# Antibody Fv variants against a Leifsonia DUF5659 domain-containing protein

Target, the DUF5659 domain-containing protein from Leifsonia sp. 71-9: MTRQEALDIMQNEDLEQFAFFGLPYHPNRVLIYKRGAQWIVENTDERAAPGATRTFVSEEGALDLFVERLRLSAVE

Starting antibody Fv: VH: EVKLVESEGGLVQPGSSMKFSCTASGFTFSDSYMAWVRQVPGKGLEWVANIANVLDMADYLDSLKSRFIISRDNAKNILYLQMSSLKSEDTATYYCARLDENYTFDYWGQGTTLTVSS VL: DIVMTQSQKFMSTSVGDRVSVTCKASQNVNNYLAWYQQKPGQSPKALIYSASSRASGVPDRFTGSGSGTDFTLTINNVQSEDLAYFCQQFSNQKATFGGGTKLEIK

The predicted pose of the binder on its target:
């Protein structure tokens, strides 16, 4: 999905509370960030430890997984 | 060599708007968290806003979020600060800065001065 | 918001002295604490990151210590160019600075 599509979904579905974009790591969040030519999507546990790491060569692919994980967090 | 160059400052009246730009070179701009920090003459530093490297997610000093907009153009390597409804307390030198992986502003521009006076 | 307090706004000192600049956070900031130096007419320069690590090119006469809420920048062998020092924390995607400590060199 595009950047604007992801932002619209996050706002309309109230998903921002499950997301994290900054550093340092925050507990119990879905993270997305850029490192070099790659985008990374991760989850953190209650101790802010990262896991379930996936790496993408495109922002659109990373955003697809990022939004999917945010929606899963909203059900849990 | 990392280099950050802010656009020219100015003297404006209260209620006016102004936009600063900061041209970046010597690093991969699109990978960096960027920020604006201001300094009132003879006083301390005040963080204004920062912008992430994904989704252009921004955070602001709470008192400024209704009037200031940080943005970026990764194709041109430019950071922006749009300021509206300017007040005399916004008079300051504004610095473009890079936020590193150690949560430290490791590079700063030379600064640009905004004066808000009637 | 996390408030960073530098209780000493001005400190009188002499070239060659050892001074300690203090910074107190209103909440635990772990070790996410930086120190900056600013000379007149210049932009701030990073000295210390992660509470105690020196930035590249910074002399070993600058040492950072502390964690949590109480931090100290120790400056050994004060030189005539040592002027103003600011602490800074970053947490929850926001930064805040201390009010600064200015050295008055006699």
């Amino acid at each position: 999905m595009t950047r604007q599509e992801a932002l619209d979904i996050m706002q309309n579905e109230d998903l921002e509370q499950f997301a994290f974009f900054g550093l340092p790591y925050h507990p119990n969040r879905v993270l997305i960030y850029k490192r070099g030519a790659q985008w990374i999507v991760e989850n953190t546990d209650e101790r802010a430890a990262p896991g379930a790491t996936r790496t993408f060569v495109s922002e659109e692919g990373a955003l697809d997984l990022f939004v999917e994980r945010l929606r899963l967090s909203a059900v849990e | 060599e990392v280099k950050l160059v802010e656009s020219e400052g100015g003297l404006v009246q209260p209620g006016s708007s102004m936009k600063f730009s900061c041209t970046a070179s010597g690093f991969t701009f699109s990978d960096s968290y960027m920020a604006w920090v201001r300094q009132v003459p003879g006083k301390g530093l005040e963080w204004v806003a920062n912008i992430a490297n994904v989704l252009d997610m921004a955070d602001y000093l709470d008192s400024l979020k209704s009037r200031f907009i940080i943005s970026r153009d990764n194709a041109k390597n430019i950071l922006y600060l749009q300021m509206s409804s300017l007040k005399s307390e916004d008079t300051a030198t504004y610095y473009c800065a890079r936020l590193d992986e150690n949560y430290t502003f490791d590079y700063w521009g030379q600064g640009t001065t905004l004066t808000v006076s009637s | 918001d996390i408030v960073m307090t530098q209780s000493q706004k001005f400190m009188s000192t002499s070239v060659g002295d050892r001074v300690s600049v203090t910074c107190k956070a209103s909440q635990n900031v772990n070790n996410y604490l930086a120190w900056y130096q600013q000379k007149p007419g210049q932009s701030p320069k990073a000295l210390i990151y992660s509470a105690s690590s020196r930035a590249s090119g910074v002399p070993d006469r600058f040492t950072g210590s502390g964690s949590g809420t109480d931090f100290t920048l120790t400056i050994n062998n004060v030189q005539s160019e040592d002027l103003a020092y600011f602490c800074q924390q970053f947490s929850n995607q926001k930064a805040t600075f201390g009010g600064g400590t200015k050295l008055e060199i006699k």

The site comprised a target loop (Phe20 to Pro24, with His26), a strand and turn (Ile32 to Ala37), and helical residues including Arg3, Leu7 and Leu63. Numbering is sequential along each chain and follows no antibody scheme. All structures and outcomes described here were computed, and none was measured.

## Variant 1

Heavy-chain p.Met57His + p.Tyr103Pro + light-chain p.Tyr32Val altered CDR-H2, CDR-H3 and CDR-L1. In the starting design, Met57 lay against target Phe21, Tyr103 against Leu23 and Pro24, and Tyr32 against Pro24.

Predicted affinity increased, and the variant became the running best. His57 kept the Phe21 contact, while Pro103 and Val32 both met target Pro24. Compact side chains may fit this loop better than two tyrosines, although no mutation was tested alone.

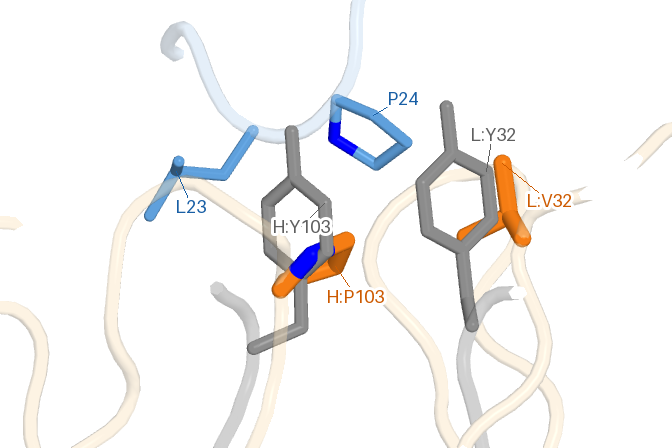
Heavy-chain p.Tyr103Pro and light-chain p.Tyr32Val beside target Leu23 and Pro24, with old side chains in gray, new ones in orange and target residues in blue. In every panel, a dashed line is a polar contact in that particular model; the text goes by what most predictions agree on, which may be fewer bonds.

## Variant 2

Heavy-chain p.Glu101Pro + light-chain p.Gln93Asn changed both CDR3 loops. Glu101 had only grazed target Leu23, and Gln93 rested on target Phe20.

The pair outperformed the running best in silico and was carried forward. Asn93 contacted target Phe20 and Gly22 and hydrogen-bonded to the Leu23 backbone, including through its own main chain. Pro101 stayed marginal, but heavy-chain Leu99 now met Leu23. The shorter amide may draw CDR-L3 toward the target backbone, and proline may stiffen CDR-H3.

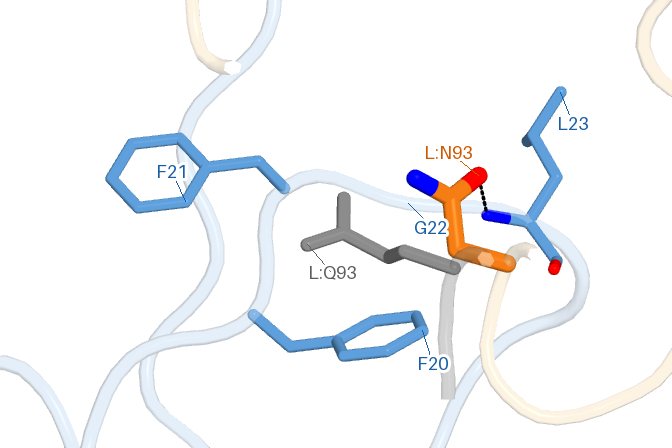
Light-chain p.Gln93Asn with target Phe20, Phe21, Gly22 and Leu23.

## Variant 3

Heavy-chain p.Asp31Trp replaced a CDR-H1 residue that formed a salt bridge with target Lys34 and both touched Gly36 and hydrogen-bonded to its backbone.

The mutation was predicted to impair binding and was dropped. Trp31 lay against Lys34 and kept the Gly36 interactions, and heavy-chain Val54 reached target Trp39. The added nonpolar contact apparently did not make up for the lost charge pair.

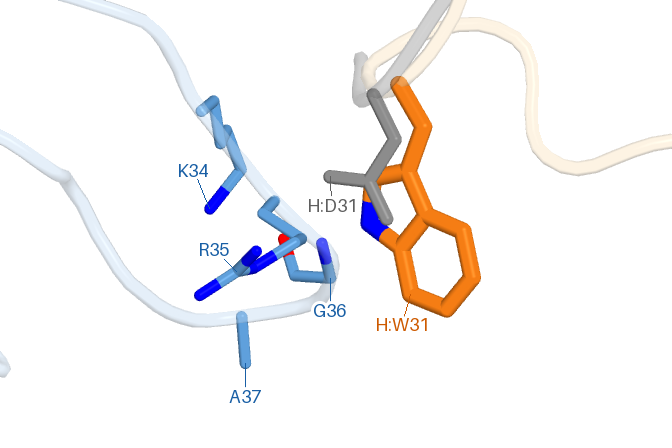
Heavy-chain p.Asp31Trp with target Lys34, Arg35, Gly36 and Ala37.

## Variant 4

Heavy-chain p.Ser30Glu + p.Asp56Glu + light-chain p.Phe90Glu introduced three glutamates. Ser30 and Asp56 made faint contact with target Lys34 and Arg3, respectively, while Phe90 in CDR-L3 covered target Leu23 and Pro24.

The predicted effect was negative, and the running best stood. Glu30 gained a salt bridge to Lys34, Glu56 remained peripheral, and hydrogen bonds appeared to target Glu16 and His26. However, Glu90 largely lost contact with the loop, and light-chain Asn93 lost its main-chain bond to Leu23. Placing a charge against this nonpolar patch was a plausible cause.

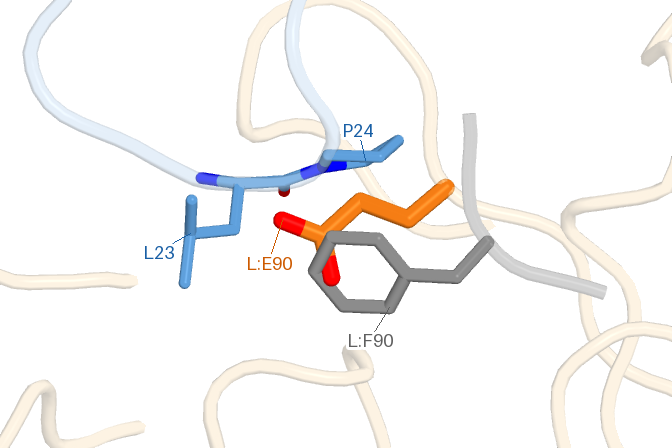
Light-chain p.Phe90Glu with target Leu23 and Pro24.

## Variant 5

Heavy-chain p.Ser30Asp + p.Leu99Ile changed a CDR-H1 serine that skimmed target Lys34 and a CDR-H3 leucine that contacted target Leu23.

This combination was predicted to improve binding and became the running best. Asp30 formed a salt bridge with Lys34, and heavy-chain Asp31 gained contact with target Arg35. Ile99 only brushed Leu23, and light-chain Asn93 left target Phe20. The second carboxylate at the lysine probably outweighed these losses, though its effect was not isolated.

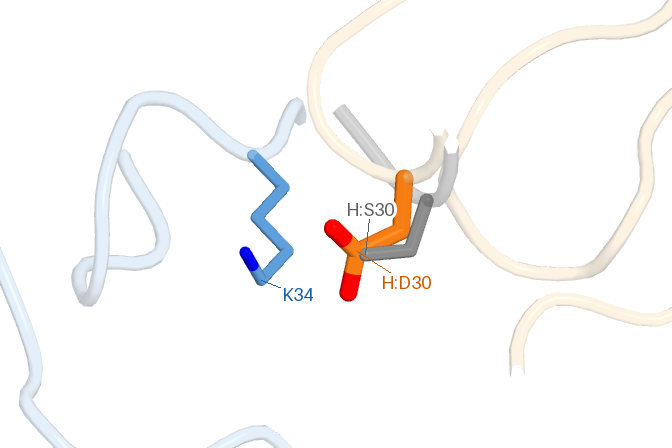
Heavy-chain p.Ser30Asp with target Lys34.

## Variant 6

Heavy-chain p.Thr104Val exchanged a hydroxyl for a methyl group at a CDR-H3 position without persistent target contact.

Predicted affinity rose, and the mutation was retained in the running best. Val104 also stayed clear of the target, so the contacts did not explain the gain.

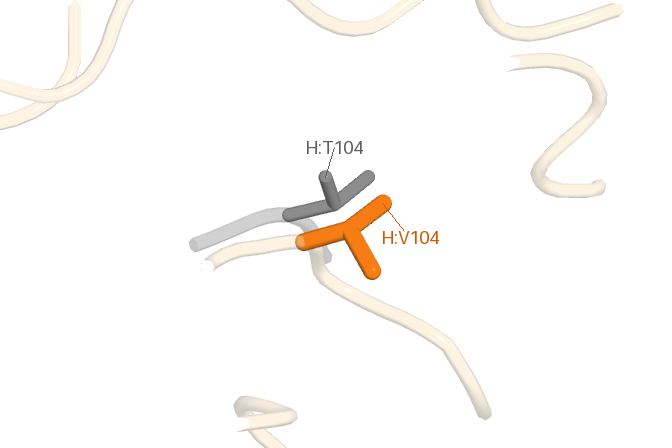
Heavy-chain p.Thr104Val, with no target residue near enough to be drawn.

## Variant 7

Heavy-chain p.Asp31Glu + p.Asp100Gly altered two aspartates. Asp31 paired with target Lys34, touched Arg35 and Gly36, and hydrogen-bonded to the Gly36 and Ala37 backbone. Asp100 in CDR-H3 grazed target Leu23.

The variant underperformed by a wide margin in silico and was discarded. Glu31 kept only the Gly36 hydrogen bond, Gly100 remained marginal, and heavy-chain Asn53 and Pro101 lost their contacts with target Lys34 and Arg35, respectively. The longer acid may have fitted the turn poorly despite its conserved charge, and glycine may have loosened CDR-H3.

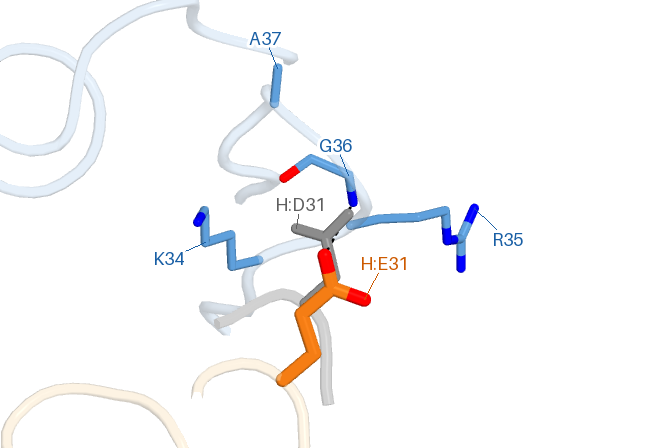
Heavy-chain p.Asp31Glu with target Lys34 to Ala37.

## Variant 8

Heavy-chain p.Asn53Asp + light-chain p.Asn93Phe replaced two asparagines. Asn53 in CDR-H2 lay against target Lys34 and hydrogen-bonded to its backbone. Asn93 touched target Gly22 and bonded to the Leu23 backbone.

Predicted affinity decreased sharply, and neither mutation was kept. The complex could not be modelled reliably, leaving the new contacts unknown. Disturbing backbone recognition on both sides of the site may have been responsible.

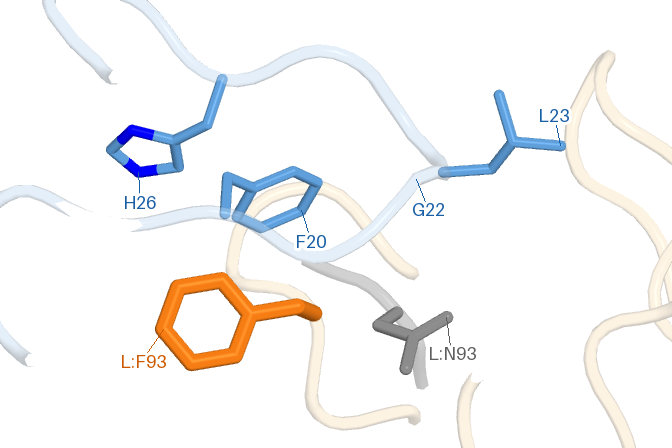
Light-chain p.Asn93Phe with target Phe20, Gly22, Leu23 and His26.

## Variant 9

Heavy-chain p.Asn53Asp was tested alone, converting the amide that touched target Lys34 and bonded to its backbone into a carboxylate.

It was predicted to impair binding severely and was set aside. Asp53 kept the hydrogen bond but formed no salt bridge. Heavy-chain Asp31 now leaned on Lys34, losing its packing against target Arg35 and Gly36 and its bond to Ala37. A third negative charge near Asp30 and Asp31 may have displaced CDR-H1.

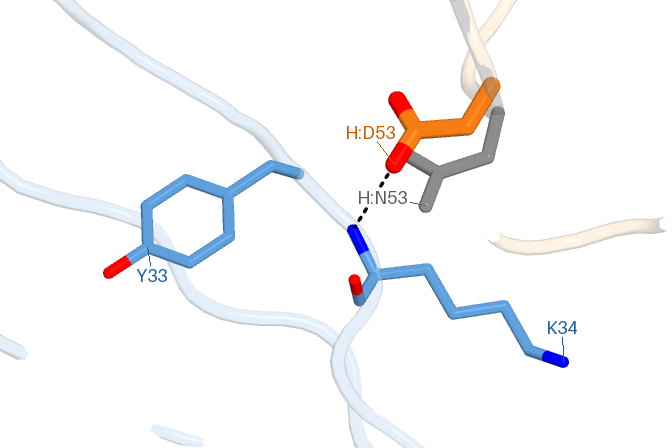
Heavy-chain p.Asn53Asp with target Tyr33 and Lys34.

## Variant 10

Heavy-chain p.His57Met + light-chain p.Val32Tyr + p.Asn93Gln restored three starting residues. His57 contacted target Phe21, Val32 contacted Pro24, and Asn93 engaged Gly22 and the Leu23 backbone.

The predicted effect was strongly negative, so the reversions were not adopted. Met57 and Tyr32 kept the same partners. Gln93 shifted to target Phe20 and retained only its main-chain bond to Leu23, while heavy-chain Asp31 and Asn53 also lost contacts. The result supported the three earlier substitutions as a group, without separating them.

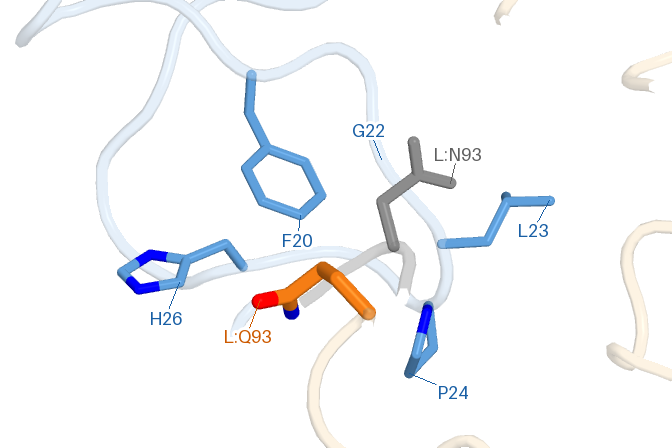
Light-chain p.Asn93Gln with target Phe20, Gly22, Leu23, Pro24 and His26.

## Variant 11

Heavy-chain p.Leu55Ile + p.His57Arg modified CDR-H2. Leu55 nestled among target Arg3, Leu7, Phe21 and Leu63, and His57 also lay against Phe21.

Predicted affinity fell steeply, and the running best was unchanged. No dependable binding geometry emerged. The β-branched isoleucine may have fitted the mostly nonpolar pocket poorly, or the long, charged arginine may have been unsuitable beside Phe21.

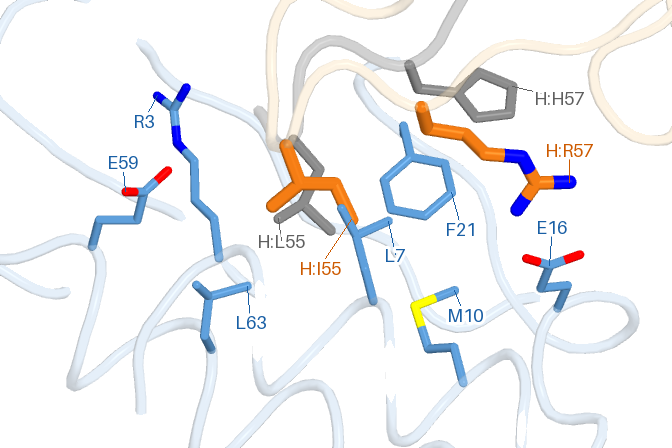
Heavy-chain p.Leu55Ile + p.His57Arg with target residues including Arg3, Leu7, Phe21 and Leu63.

## Variant 12

Heavy-chain p.Asp30Ile + p.Asp31Asn neutralized both CDR-H1 partners of target Lys34. Asp31 had also engaged the turn from Arg35 to Ala37.

The pair greatly underperformed in silico and was not retained. Ile30 rested against Lys34 and Asn31 hydrogen-bonded to it, but both salt bridges and the turn contacts disappeared. A new bond from light-chain Asn92 to target His26 did not appear to compensate. Neutral contacts seemed a poor substitute for charge pairing here.

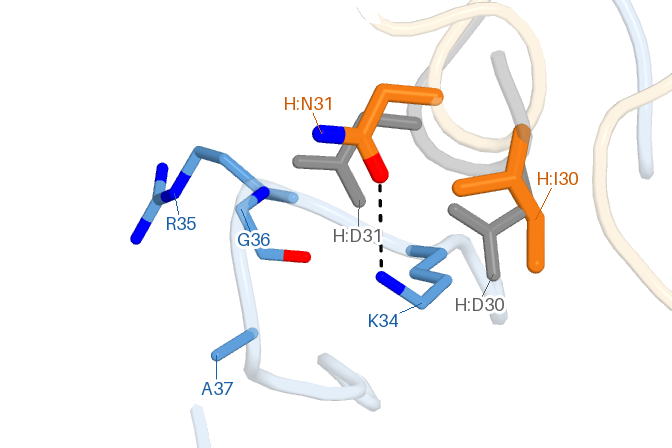
Heavy-chain p.Asp30Ile + p.Asp31Asn with target Lys34 to Ala37.

## Variant 13

Heavy-chain p.His57Arg + light-chain p.Ser91Arg + p.Asn93Ala changed three residues facing the target loop. His57 touched Phe21, Ser91 skimmed Leu23 and Pro24, and Asn93 met Gly22 and bonded to the Leu23 backbone.

These mutations were predicted to impair binding markedly and were dropped. The modelled placement was too uncertain to assign contacts. Two bulky cations beside a nonpolar loop, or removal of the Asn93 amide, could have contributed.

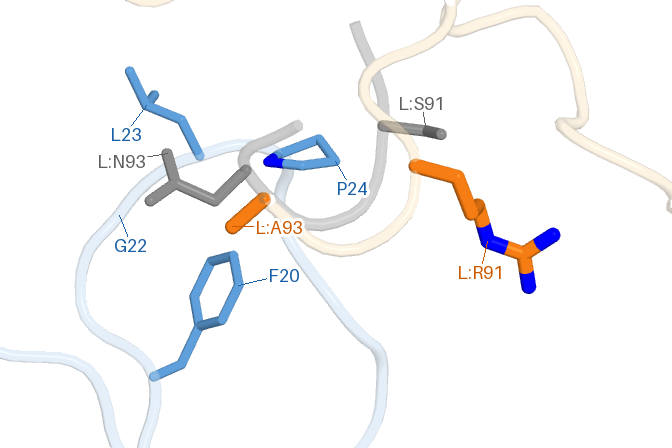
Light-chain p.Ser91Arg + p.Asn93Ala with target Phe20, Gly22, Leu23 and Pro24.

## Variant 14

Heavy-chain p.Asp30Tyr + p.His57Glu replaced one salt-bridge partner of target Lys34 and the histidine lying against target Phe21.

A large decrease in predicted affinity left the running best in place. The antibody adopted no well-defined orientation. Tyrosine could not supply the lost charge, and glutamate was probably a poor neighbor for an aromatic ring.

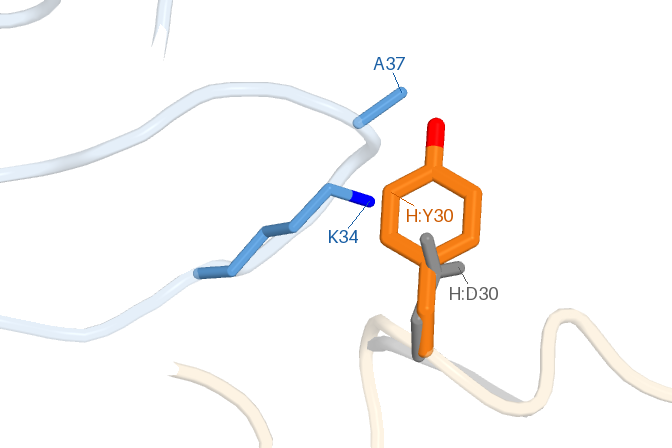
Heavy-chain p.Asp30Tyr with target Lys34 and Ala37, the variant superimposed on the earlier design's pose.

## Variant 15

Heavy-chain p.Asp30Trp + p.Ile99Trp placed tryptophans where Asp30 paired with target Lys34 and Ile99 brushed target Leu23.

The predicted effect was large and negative, and both were discarded. Neither tryptophan made more than glancing contact. Some nonpolar contacts formed elsewhere, but the Asp30 salt bridge was gone and heavy-chain Asp31 lost much of its hold on the target turn. The added bulk apparently found no pocket to fill.

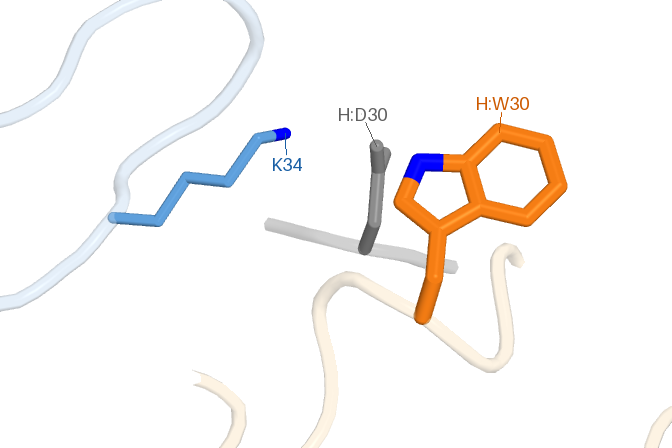
Heavy-chain p.Asp30Trp with target Lys34.

## Variant 16

Heavy-chain p.Asp30Pro + p.Asp31Phe put nonpolar residues in place of the two aspartates that engaged target Lys34 and, through Asp31, Arg35 to Ala37.

The variant fell far short of the running best in silico and was not carried forward. Its interface could not be resolved with confidence. Loss of both carboxylates was a likely cause, and proline may also have distorted CDR-H1.

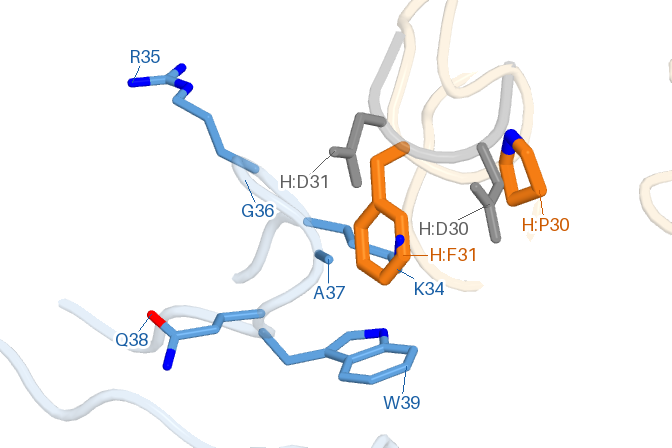
Heavy-chain p.Asp30Pro + p.Asp31Phe with target Lys34 to Trp39, the variant superimposed on the earlier design's pose.

## Variant 17

Heavy-chain p.Pro103Val + light-chain p.Asn93Tyr altered both CDR3 loops. Pro103 lay against target Leu23 and Pro24, while Asn93 touched Gly22 and bonded to the Leu23 backbone.

Predicted affinity decreased substantially, and the pair was rejected. Val103 met only Pro24. Tyr93 spread over target Phe20, Phe21 and Leu23, trading the Leu23 hydrogen bonds for one to the Phe21 backbone. Heavy-chain Asp31 and Tyr33 also lost contacts, suggesting that the large ring, the loss of proline, or both had shifted the antibody.

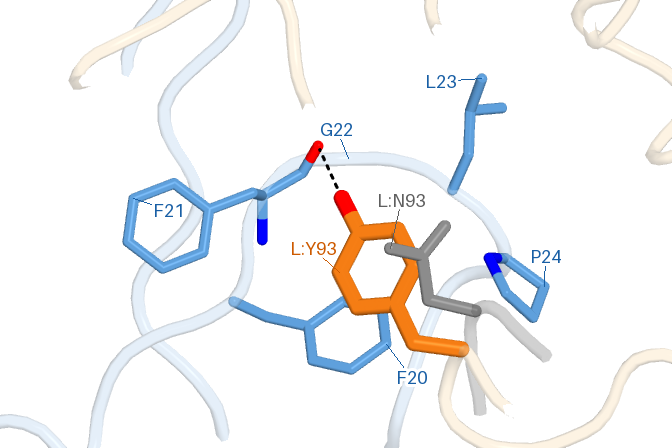
Light-chain p.Asn93Tyr with target Phe20 to Pro24.

## Final design and requirements of the site

Variant 6 was the best design overall: VH: EVKLVESEGGLVQPGSSMKFSCTASGFTFDDSYMAWVRQVPGKGLEWVANIANVLDHADYLDSLKSRFIISRDNAKNILYLQMSSLKSEDTATYYCARIDPNPVFDYWGQGTTLTVSS VL: DIVMTQSQKFMSTSVGDRVSVTCKASQNVNNVLAWYQQKPGQSPKALIYSASSRASGVPDRFTGSGSGTDFTLTINNVQSEDLAYFCQQFSNNKATFGGGTKLEIK

It carried heavy-chain p.Ser30Asp + p.Met57His + p.Leu99Ile + p.Glu101Pro + p.Tyr103Pro + p.Thr104Val + light-chain p.Tyr32Val + p.Gln93Asn. It far outperformed the starting design in silico, and its interface was modelled with confidence.

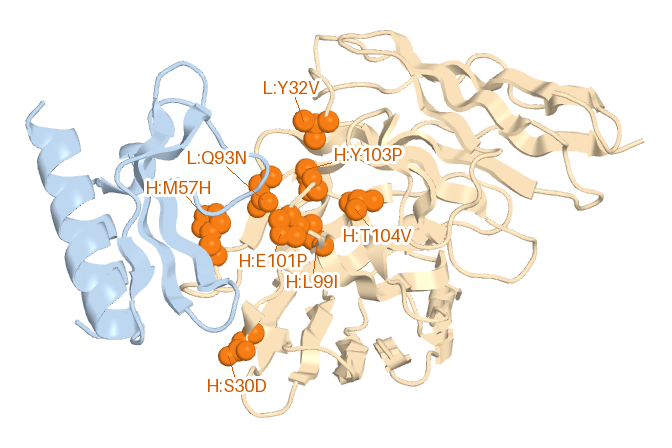
The final complex, with the target in pale blue, the antibody in pale orange and side chains that differ from the start as orange spheres.

At target Lys34 and the adjoining turn, the predictions favored short acids at heavy-chain positions 30 and 31, with a neutral asparagine at 53. In the center, heavy-chain Leu55 occupied the pocket around target Leu7, Phe21 and Leu63, flanked by Val54 and His57. Heavy-chain Tyr33, which was never varied, bonded to the Phe21 backbone.

Around target Leu23 and Pro24, the predictions favored nonpolar contact from heavy-chain Pro103 and light-chain Val32 and Phe90, with light-chain Asn93 bonding to the backbone. Heavy-chain Pro101 met target Arg35, and Val104 helped without direct contact.

The predictions disfavored removing or lengthening the CDR-H1 acids (Glu30 was tried only in place of serine), adding an acid at heavy-chain 53, placing charges beside the nonpolar loop, and putting aromatic rings at light-chain 93. Most of these preferences came from combined mutations; only heavy-chain Asp31, Asn53 and Val104 were supported by single substitutions.